# Mutating a nanobody against an Ermolyevavirinae phosphohydrolase

Target, a phosphohydrolase from Ermolyevavirinae (possibly one domain of it): MKIEKLEHLLTTAEQWAKDLHHGQTYAFGDDYFEAHIKEVEKTVIELTRSDSYTRTDRYLARIVALLHDAVEDTDCTIAEIQRTFGTRIAQCVMNLTKVDKESWESQWSRATRDPISLVGKKADIMVNLRVSLANNRVNLIEKYTTGLRYLSL

Starting nanobody (VHH): DVQLVESGGGLVQAGGSLGLSCAASGTSSNVLVTGWYRQAPGKQREMVATSLPGFGPWYADSAKGRFTISRDNAKNTVYLQMNSLKPEDTAVYYCNYIISGGSGKVKQYWGQGTQVTVSS

Structure prediction before any mutation:
Amino acid sequence: MKIEKLEHLLTTAEQWAKDLHHGQTYAFGDDYFEAHIKEVEKTVIELTRSDSYTRTDRYLARIVALLHDAVEDTDCTIAEIQRTFGTRIAQCVMNLTKVDKESWESQWSRATRDPISLVGKKADIMVNLRVSLANNRVNLIEKYTTGLRYLSL
Amino acid sequence: DVQLVESGGGLVQAGGSLGLSCAASGTSSNVLVTGWYRQAPGKQREMVATSLPGFGPWYADSAKGRFTISRDNAKNTVYLQMNSLKPEDTAVYYCNYIISGGSGKVKQYWGQGTQVTVSS
């Protein structure tokens, strides 16, 4: 895929995430897009700096990071994501979308099905862990540290 | 049971440097997170730096570029190197360990605190 198309998809994903999460709040009433979604994108940028990720993978990781809560927290559907962003991005977002009554381990296992959804889930957990540490939320700290250990094998 | 002892605090002039250390005793190979927090008079305790094994360190915006967290796993000790200190860094600094118990439950441990005072 040409870099110009990847840059276009990235810009589109950012605008979608901003619009879809408009008016939603994260911990402490912070704006969801700025405090969570953009932080997850920043974190995947850090996690994908190694030479083991291609340029295409780095773009895909950012796009998936921006969209990772679109289906879970908004009216956006996997079909809408697939039409605009393609099958792989849609599959990664589906891997990251919680299924009702699913155990943490099942959710983490689904994230491992693609390297892009794996790094996306690691970033999501790290952002949530930072907030949980800052606010001394013991049960959430346990959840997120266990998740990171599981995903780092 | 785990005990944490901070050291390295003191009085320093603005622009100066201090190194803090926190030695943990009473064992555990299951340390999940270590970190440094600080509390200035009349303010809430805030995170300064956090170290998670296998991942890079995290810093509060006020600490980025000036502070460095590091660990010595053999000594079960976490360090905070503080450079370019400002009067706003004046606070009691606390180390924090998050340890996974045998049942998968986590426990937090806090040190007694060490005073850092930065004069102009």
């Amino acid at each position: 895929m040409k870099i110009e198309k990847l840059e276009h998809l990235l810009t589109t994903a950012e605008q979608w995430a901003k619009d879809l999460h408009h008016g939603q709040t994260y911990a402490f009433g912070d704006d969801y897009f700025e405090a969570h979604i953009k932080e997850v994108e920043k974190t995947v940028i850090e996690l994908t700096r190694s030479d083991s990720y291609t340029r295409t993978d780095r773009y895909l990781a950012r796009i998936v990071a921006l969209l990772h809560d679109a289906v879970e927290d908004t009216d956006c559907t996997i079909a809408e994501i697939q039409r605009t962003f393609g099958t792989r991005i849609a599959q990664c977002v589906m891997n990251l979308t919680k299924v009702d009554k699913e155990s943490w381990e099942s959710q983490w296992s689904r994230a491992t099905r693609d390297p892009i959804s794996l790094v996306g889930k690691k970033a999501d957990i790290m952002v949530n862990l930072r907030v949980s540490l800052a606010n001394n939320r013991v049960n959430l700290i346990e959840k997120y540290t266990t998740g990171l250990r599981y995903l780092s094998l | 049971d785990v005990q944490l002892v901070e050291s390295g605090g003191g009085l320093v002039q603005a622009g100066g440097s201090l190194g803090l250390s926190c030695a943990a005793s009473g064992t555990s190979s299951n340390v999940l997170v270590t970190g440094w927090y600080r509390q200035a008079p009349g303010k809430q305790r805030e995170m300064v730096a956090t170290s998670l094994p296998g991942f890079g360190p995290w810093y509060a915006d006020s600490a980025k570029g000036r502070f460095t967290i590091s660990r010595d796993n053999a000594k079960n000790t976490v360090y905070l190197q503080m450079n370019s200190l400002k009067p706003e860094d004046t606070a009691v600094y606390y180390c924090n360990y998050i340890i996974s118990g045998g049942s998968g439950k986590v426990k937090q441990y806090w040190g007694q605190g060490t005073q850092v005072t930065v004069s102009s």

The site was largely helical. Binder residues Val33, Thr50 and Trp58 gathered around target Leu133, whose backbone formed a hydrogen bond with framework Tyr37. CDR2 also covered target Met126 and Leu148, while CDR3 met Ile141 and Glu142. Numbering is sequential along each chain and follows no antibody scheme.

All structures and outcomes here came from prediction, and none from measurement. Each candidate was made from, and compared with, the best design so far, called the baseline.

## Candidate 1: N30R/I98L

Asn30 in CDR1 had no steady target contact, and Ile98 in CDR3 lay against target Ile141. The pair was flagged as probably looser than the baseline in predicted binding. No reliable pose emerged, so neither mutation could be singled out, and both were dropped.

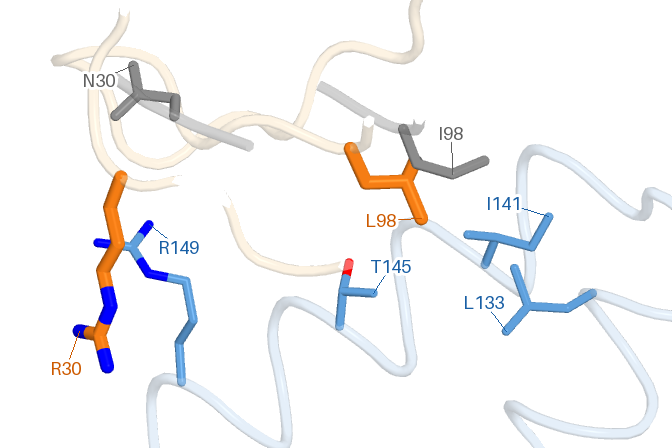
N30R/I98L with target Leu133, Ile141, Thr145 and Arg149, showing old side chains in gray, new ones in orange and target residues in blue. Dashes in these pictures mark polar contacts in a single prediction; only those that persist from model to model count as bonds in the text.

## Candidate 2: S100P

Ser100 in CDR3 made no consistent contact with the target. Upon S100P, the complex was predicted to form far more readily, and this became the baseline. Pro100 only grazed target Arg149, but binder Lys105 and the Val106 backbone gained contacts with target Glu142, although the Tyr37 hydrogen bond was lost. Proline restricts the backbone and may have held CDR3 in a suitable shape.

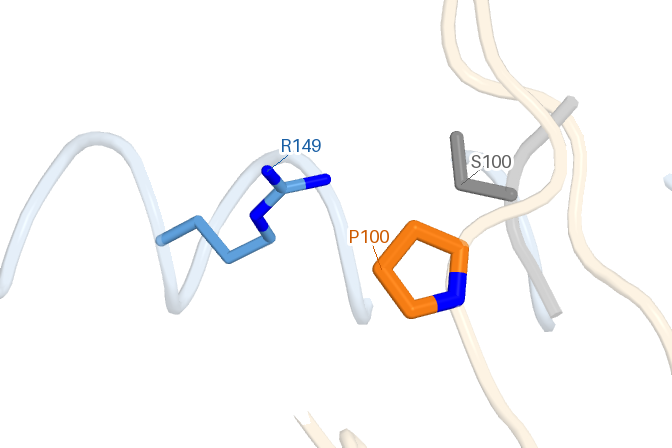
S100P beside target Arg149.

## Candidate 3: W58N

Trp58 in CDR2 rested on target Arg130. If W58N was introduced, binding was expected to weaken greatly, so the baseline stood. Asn58 still touched Arg130, but the pose shifted, parting binder Leu32 from target Thr145 and binder Phe55 from target Leu148. In this design, the large ring may have steadied the binder's orientation.

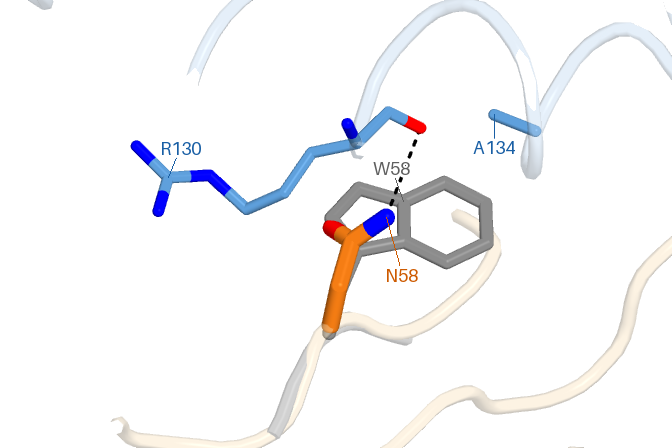
W58N with target Arg130 and Ala134, the old binder laid onto the new pose.

## Candidate 4: G56I/V106Y

Gly56 in CDR2 brushed target Met126, while Val106 in CDR3 held target Glu142 through packing and a backbone hydrogen bond. The prediction flagged the pair as probably far looser, and it was discarded. The binder could not be placed with confidence. Either larger side chain might have crowded the interface.

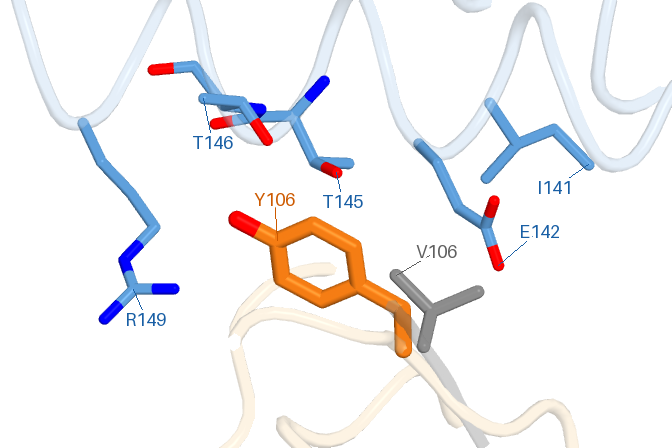
V106Y near target Ile141, Glu142 and Thr145, the variant laid onto the earlier design's pose.

## Candidate 5: L52V/F55Y

In CDR2, Leu52 touched target Leu129, and Phe55 lay across Met126 and Leu148. Upon L52V/F55Y, the modelled complex formed more readily, and both mutations were carried forward. Val52 now met Met126. Tyr55 kept the ring's contacts, added target Lys122 and Ser152, and hydrogen-bonded to the Leu148 backbone. A polar tip plausibly suited the rim of this hydrophobic patch, though the two mutations' effects were not separated.

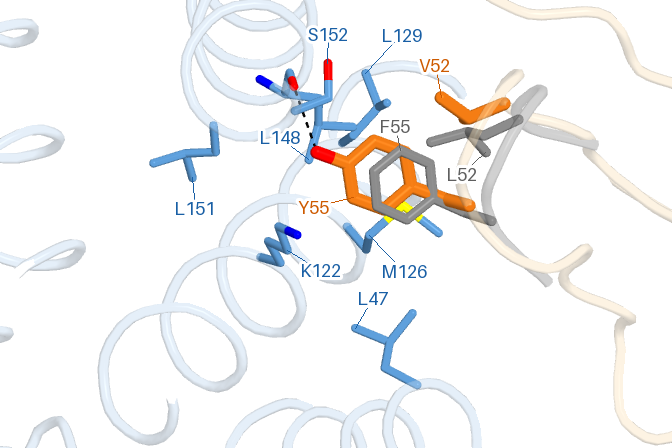
L52V/F55Y among target Lys122, Met126, Leu129, Leu148 and Ser152.

## Candidate 6: W58N

Binder Trp58 still leaned on target Arg130. If W58N was introduced into this baseline, binding was predicted to improve, and the mutation was kept. Asn58 retained the Arg130 contact, binder Val33 and Thr50 settled against target Leu133, and Tyr37 regained its hydrogen bond there. The same mutation had fared very badly in candidate 3. With Val52 and Tyr55 present, CDR2 perhaps no longer needed the tryptophan's support.

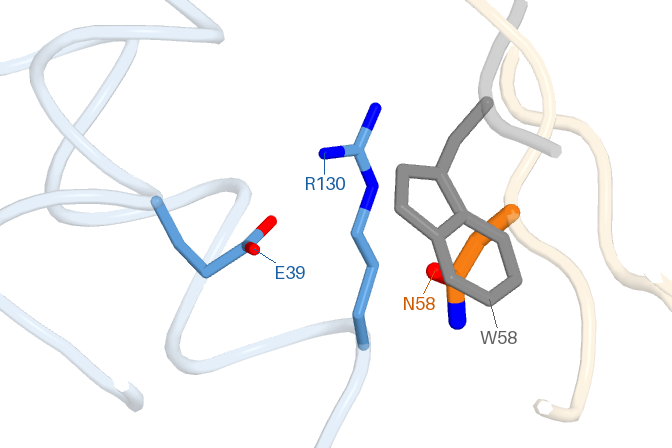
W58N with target Glu39 and Arg130.

## Candidate 7: Y55I/N58I

Binder Tyr55 contacted target Leu47, Met126 and Leu148, and Asn58 contacted target Arg130. Predicted binding was flagged as probably far looser, and the baseline was retained. The pose moved, leaving Ile55 with only Leu148 and putting Ile58 against target Leu129 and Leu133. Isoleucine may have lacked the ring's reach at 55, but either mutation could have been responsible.

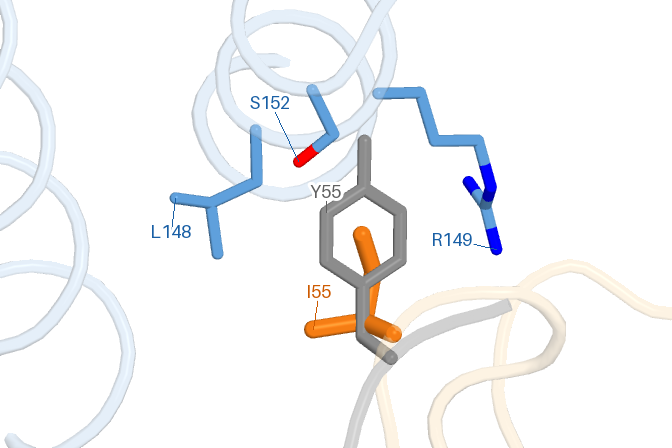
Y55I with target Leu148, Arg149 and Ser152, the old binder laid onto the new pose.

## Candidate 8: G56A

The backbone of binder Gly56 hydrogen-bonded to target Arg130. Upon G56A, the complex was computed to form about as readily, so glycine stayed. Ala56 kept the bond, suggesting that a methyl group fitted but added nothing.

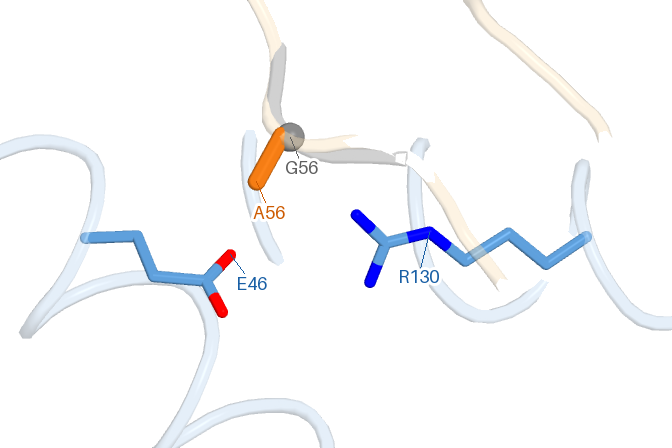
G56A with target Glu46 and Arg130.

## Candidate 9: G56A/G104R

Binder Gly56 bonded to target Arg130, while Gly104 in CDR3 skimmed target Glu142 and Thr146. If both were mutated, binding was expected to stay about the same, and the baseline held. Ala56 again preserved the bond. Binder Arg104 reached target Trp104 and formed a salt bridge with target Glu105, contacts perhaps offset by the cost of ordering and desolvating a long, charged side chain.

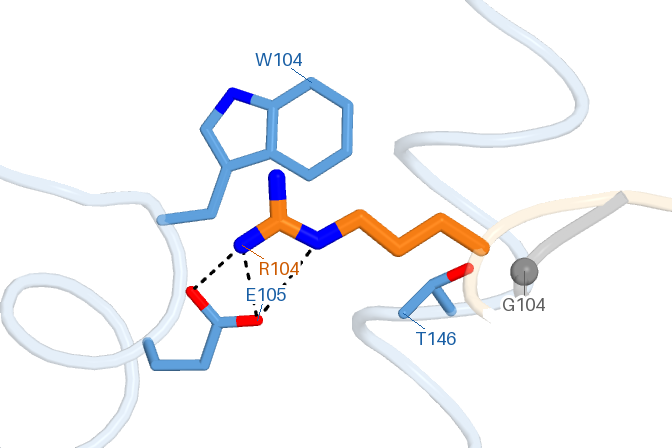
G104R with target Trp104, Glu105 and Thr146.

## Candidate 10: S28T/G104R

Ser28 in CDR1 had no steady partner, and binder Gly104 only just reached the target. The pair was flagged as probably indistinguishable from the baseline in predicted binding, and was not kept. Thr28 also found no partner. Arg104 repeated its contacts with target Trp104 and Glu105, while binder Lys105 lost its packing on target Glu142. Again, the added salt bridge brought no evident net benefit.

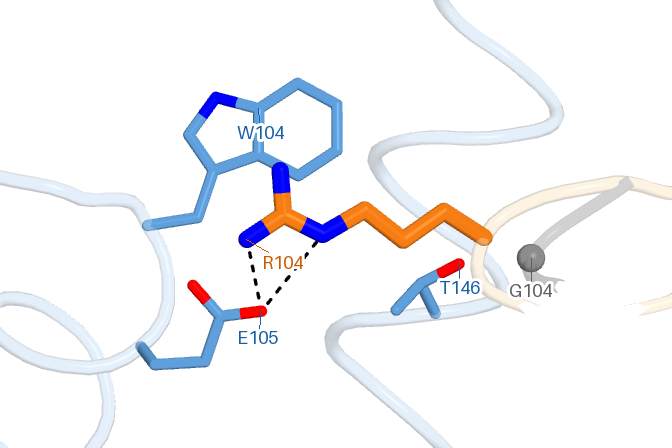
G104R beside target Trp104, Glu105 and Thr146.

## Candidate 11: Y55F

Binder Tyr55 spanned target Leu47, Met126 and Leu148. Upon Y55F, the predicted complex formed far less readily, so tyrosine remained. Phe55 exchanged Leu148 for target Thr43, and binder Lys105 lost its salt bridge to target Glu142. The hydroxyl may have helped position the ring, although its likely hydrogen bond from candidate 5 was not among this baseline's contacts.

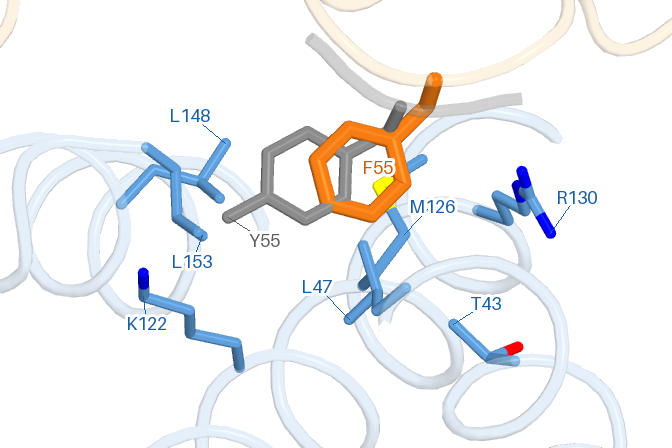
Y55F among target Thr43, Leu47, Met126 and Leu148.

## Candidate 12: T50V

Thr50 in CDR2 sat against target Leu133. If T50V was introduced, binding was predicted to weaken sharply, and the mutation was rejected. Val50 still touched Leu133, but the hydrogen bonds from binder Tyr37 to Leu133 and from Gly56 to target Arg130 disappeared. Since valine is about the size of threonine, the hydroxyl probably supported the local geometry.

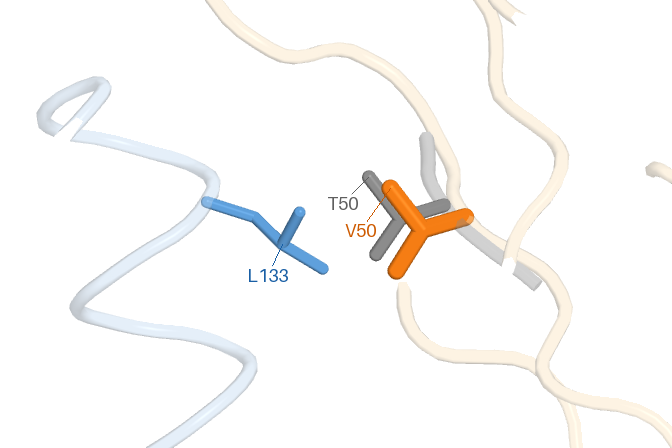
T50V beside target Leu133.

## Candidate 13: V33Y/G104R

Val33 in CDR1 touched target Leu133, and binder Gly104 lay at the edge of target Glu142 and Thr146. The computation flagged the pair as probably far looser, and it was dropped. No trustworthy pose was found. Because G104R had been tolerated in two other candidates, crowding by Tyr33 was the likelier cause.

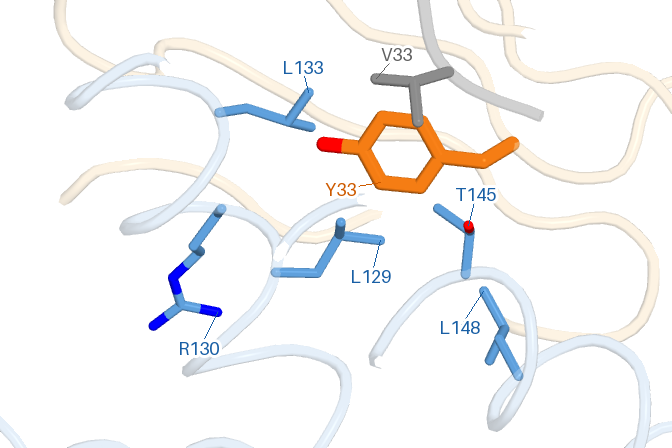
V33Y with target Leu129, Arg130, Leu133, Thr145 and Leu148.

## Candidate 14: Y55D

Binder Tyr55 covered the target's Leu47, Met126 and Leu148 patch. Upon Y55D, the modelled complex formed much less readily, leaving the baseline unchanged. Asp55 kept Met126 and gained a salt bridge with target Arg130, but the pose shifted and binder Gly56 lost its bond to that arginine. A short, charged side chain seemed a poor substitute for a ring on this hydrophobic surface.

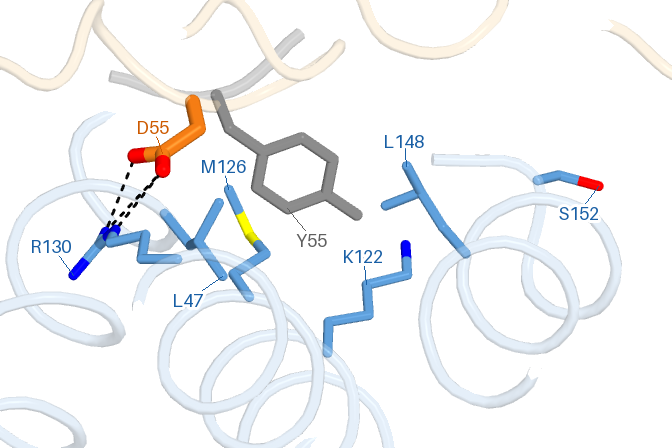
Y55D among target Leu47, Met126, Arg130 and Leu148.

## Candidate 15: P57L

Pro57 in CDR2 made only glancing contact with target Arg130. If P57L was introduced, binding was expected to weaken greatly, so proline stayed. Leu57 touched just as lightly, but binder Gly56 lost its hydrogen bond and Tyr55 traded target Leu47 for Lys122 and Ser152. Proline probably served by shaping the loop for its neighbors.

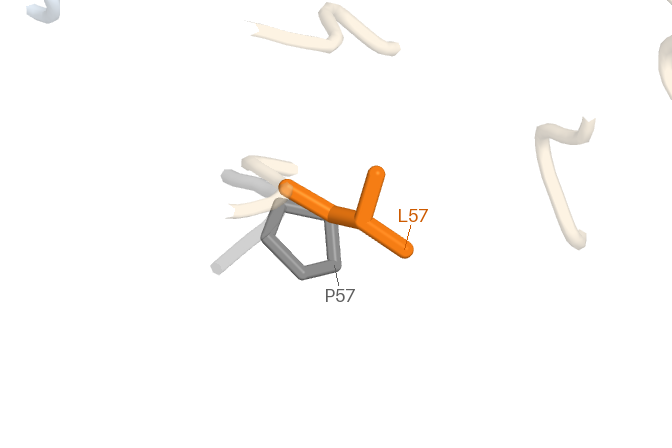
P57L, with no target residue close enough to be drawn.

## Candidate 16: L32V

Leu32 in CDR1 bridged target Thr145 and Arg149. L32V was flagged as probably looser in the prediction and set aside. Val32 reached only Thr145, and CDR3 lost both its salt bridge and its backbone hydrogen bond to target Glu142. Leucine's extra length appeared useful along this helix.

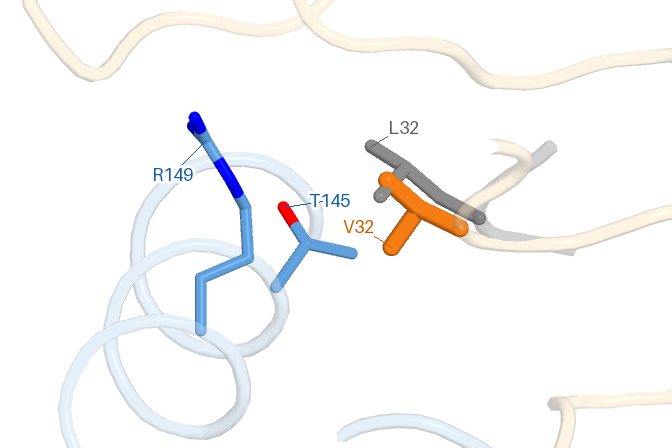
L32V with target Thr145 and Arg149.

## Candidate 17: V52T

Binder Val52 rested on target Met126. Upon V52T, the complex was predicted to form less readily, and valine was retained. Thr52 kept the same partner, so the contacts did not explain the result. Placing a hydroxyl in nonpolar surroundings may have been costly.

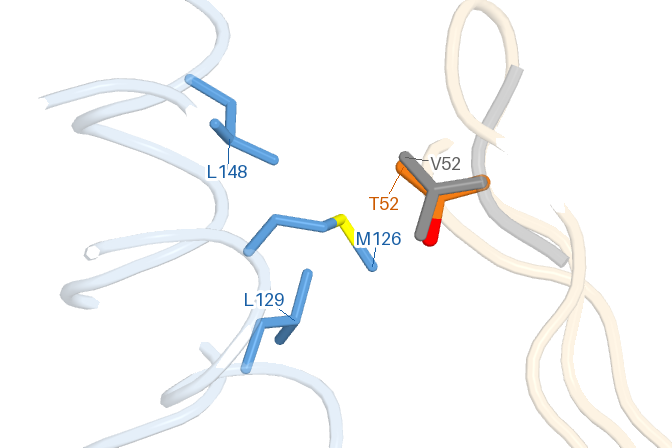
V52T with target Met126, Leu129 and Leu148.

## Candidate 18: T50M/G56W

Binder Thr50 met target Leu133, and the Gly56 backbone bonded to target Arg130. If both mutations were introduced, computed binding weakened greatly, and neither was kept. Met50 moved to target Leu129, while Trp56 lost the bond and merely grazed Met126. Binder Val33 and Tyr37 also let go of Leu133. Added bulk at either position could have unseated CDR2.

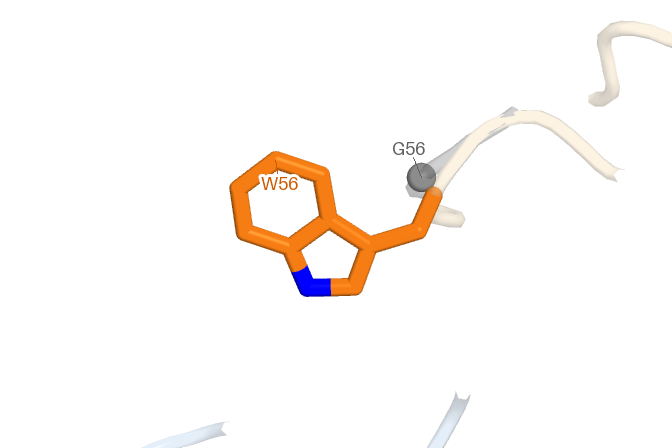
G56W, the old binder laid onto the new pose, with no target residue near enough to be drawn.

## The final design

The best design was candidate 6, carrying L52V/F55Y/W58N/S100P. It was predicted to bind far better than the starting nanobody, and its interface was modelled with confidence.

Final sequence: DVQLVESGGGLVQAGGSLGLSCAASGTSSNVLVTGWYRQAPGKQREMVATSVPGYGPNYADSAKGRFTISRDNAKNTVYLQMNSLKPEDTAVYYCNYIIPGGSGKVKQYWGQGTQVTVSS

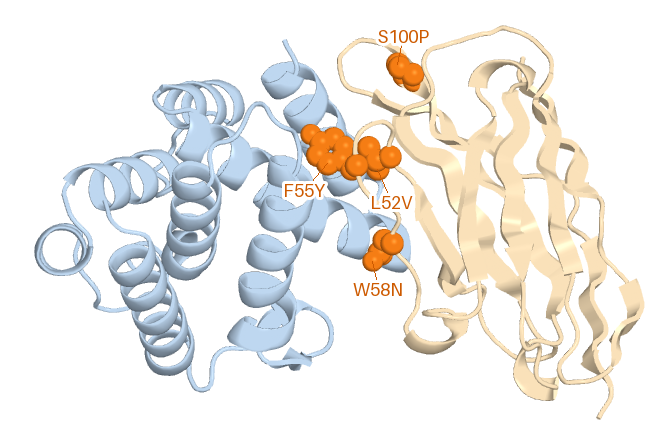
The whole final complex, with the target in pale blue, the binder in pale orange and side chains that differ from the start as orange spheres.

## What this target wants from a binder

The predictions favored coverage of two hydrophobic areas. At target Leu47, Met126 and Leu148, binder position 55 did best as tyrosine, well ahead of phenylalanine or aspartate, with nonpolar valine preferred to threonine at 52. Around target Leu133, they favored compact Val33 and hydroxyl-bearing Thr50, together with Tyr37's hydrogen bond to the target backbone.

Along the target helix from Glu142 to Arg149, the favored binder had leucine's reach at 32, with Lys105 and Val106 holding Glu142. Prolines at 57 and 100 were preferred despite modest direct contact, probably for loop shape. Glycine or alanine at 56 preserved the backbone bond to target Arg130. Asparagine at 58 helped only once Val52 and Tyr55 were present.

The predictions disfavored every candidate with a bulky replacement at binder position 33, 50, 56 or 106, although each came with a second mutation. They also gave no reason to chase new salt bridges, which brought no net gain at 104 and did not make up for the lost ring at 55.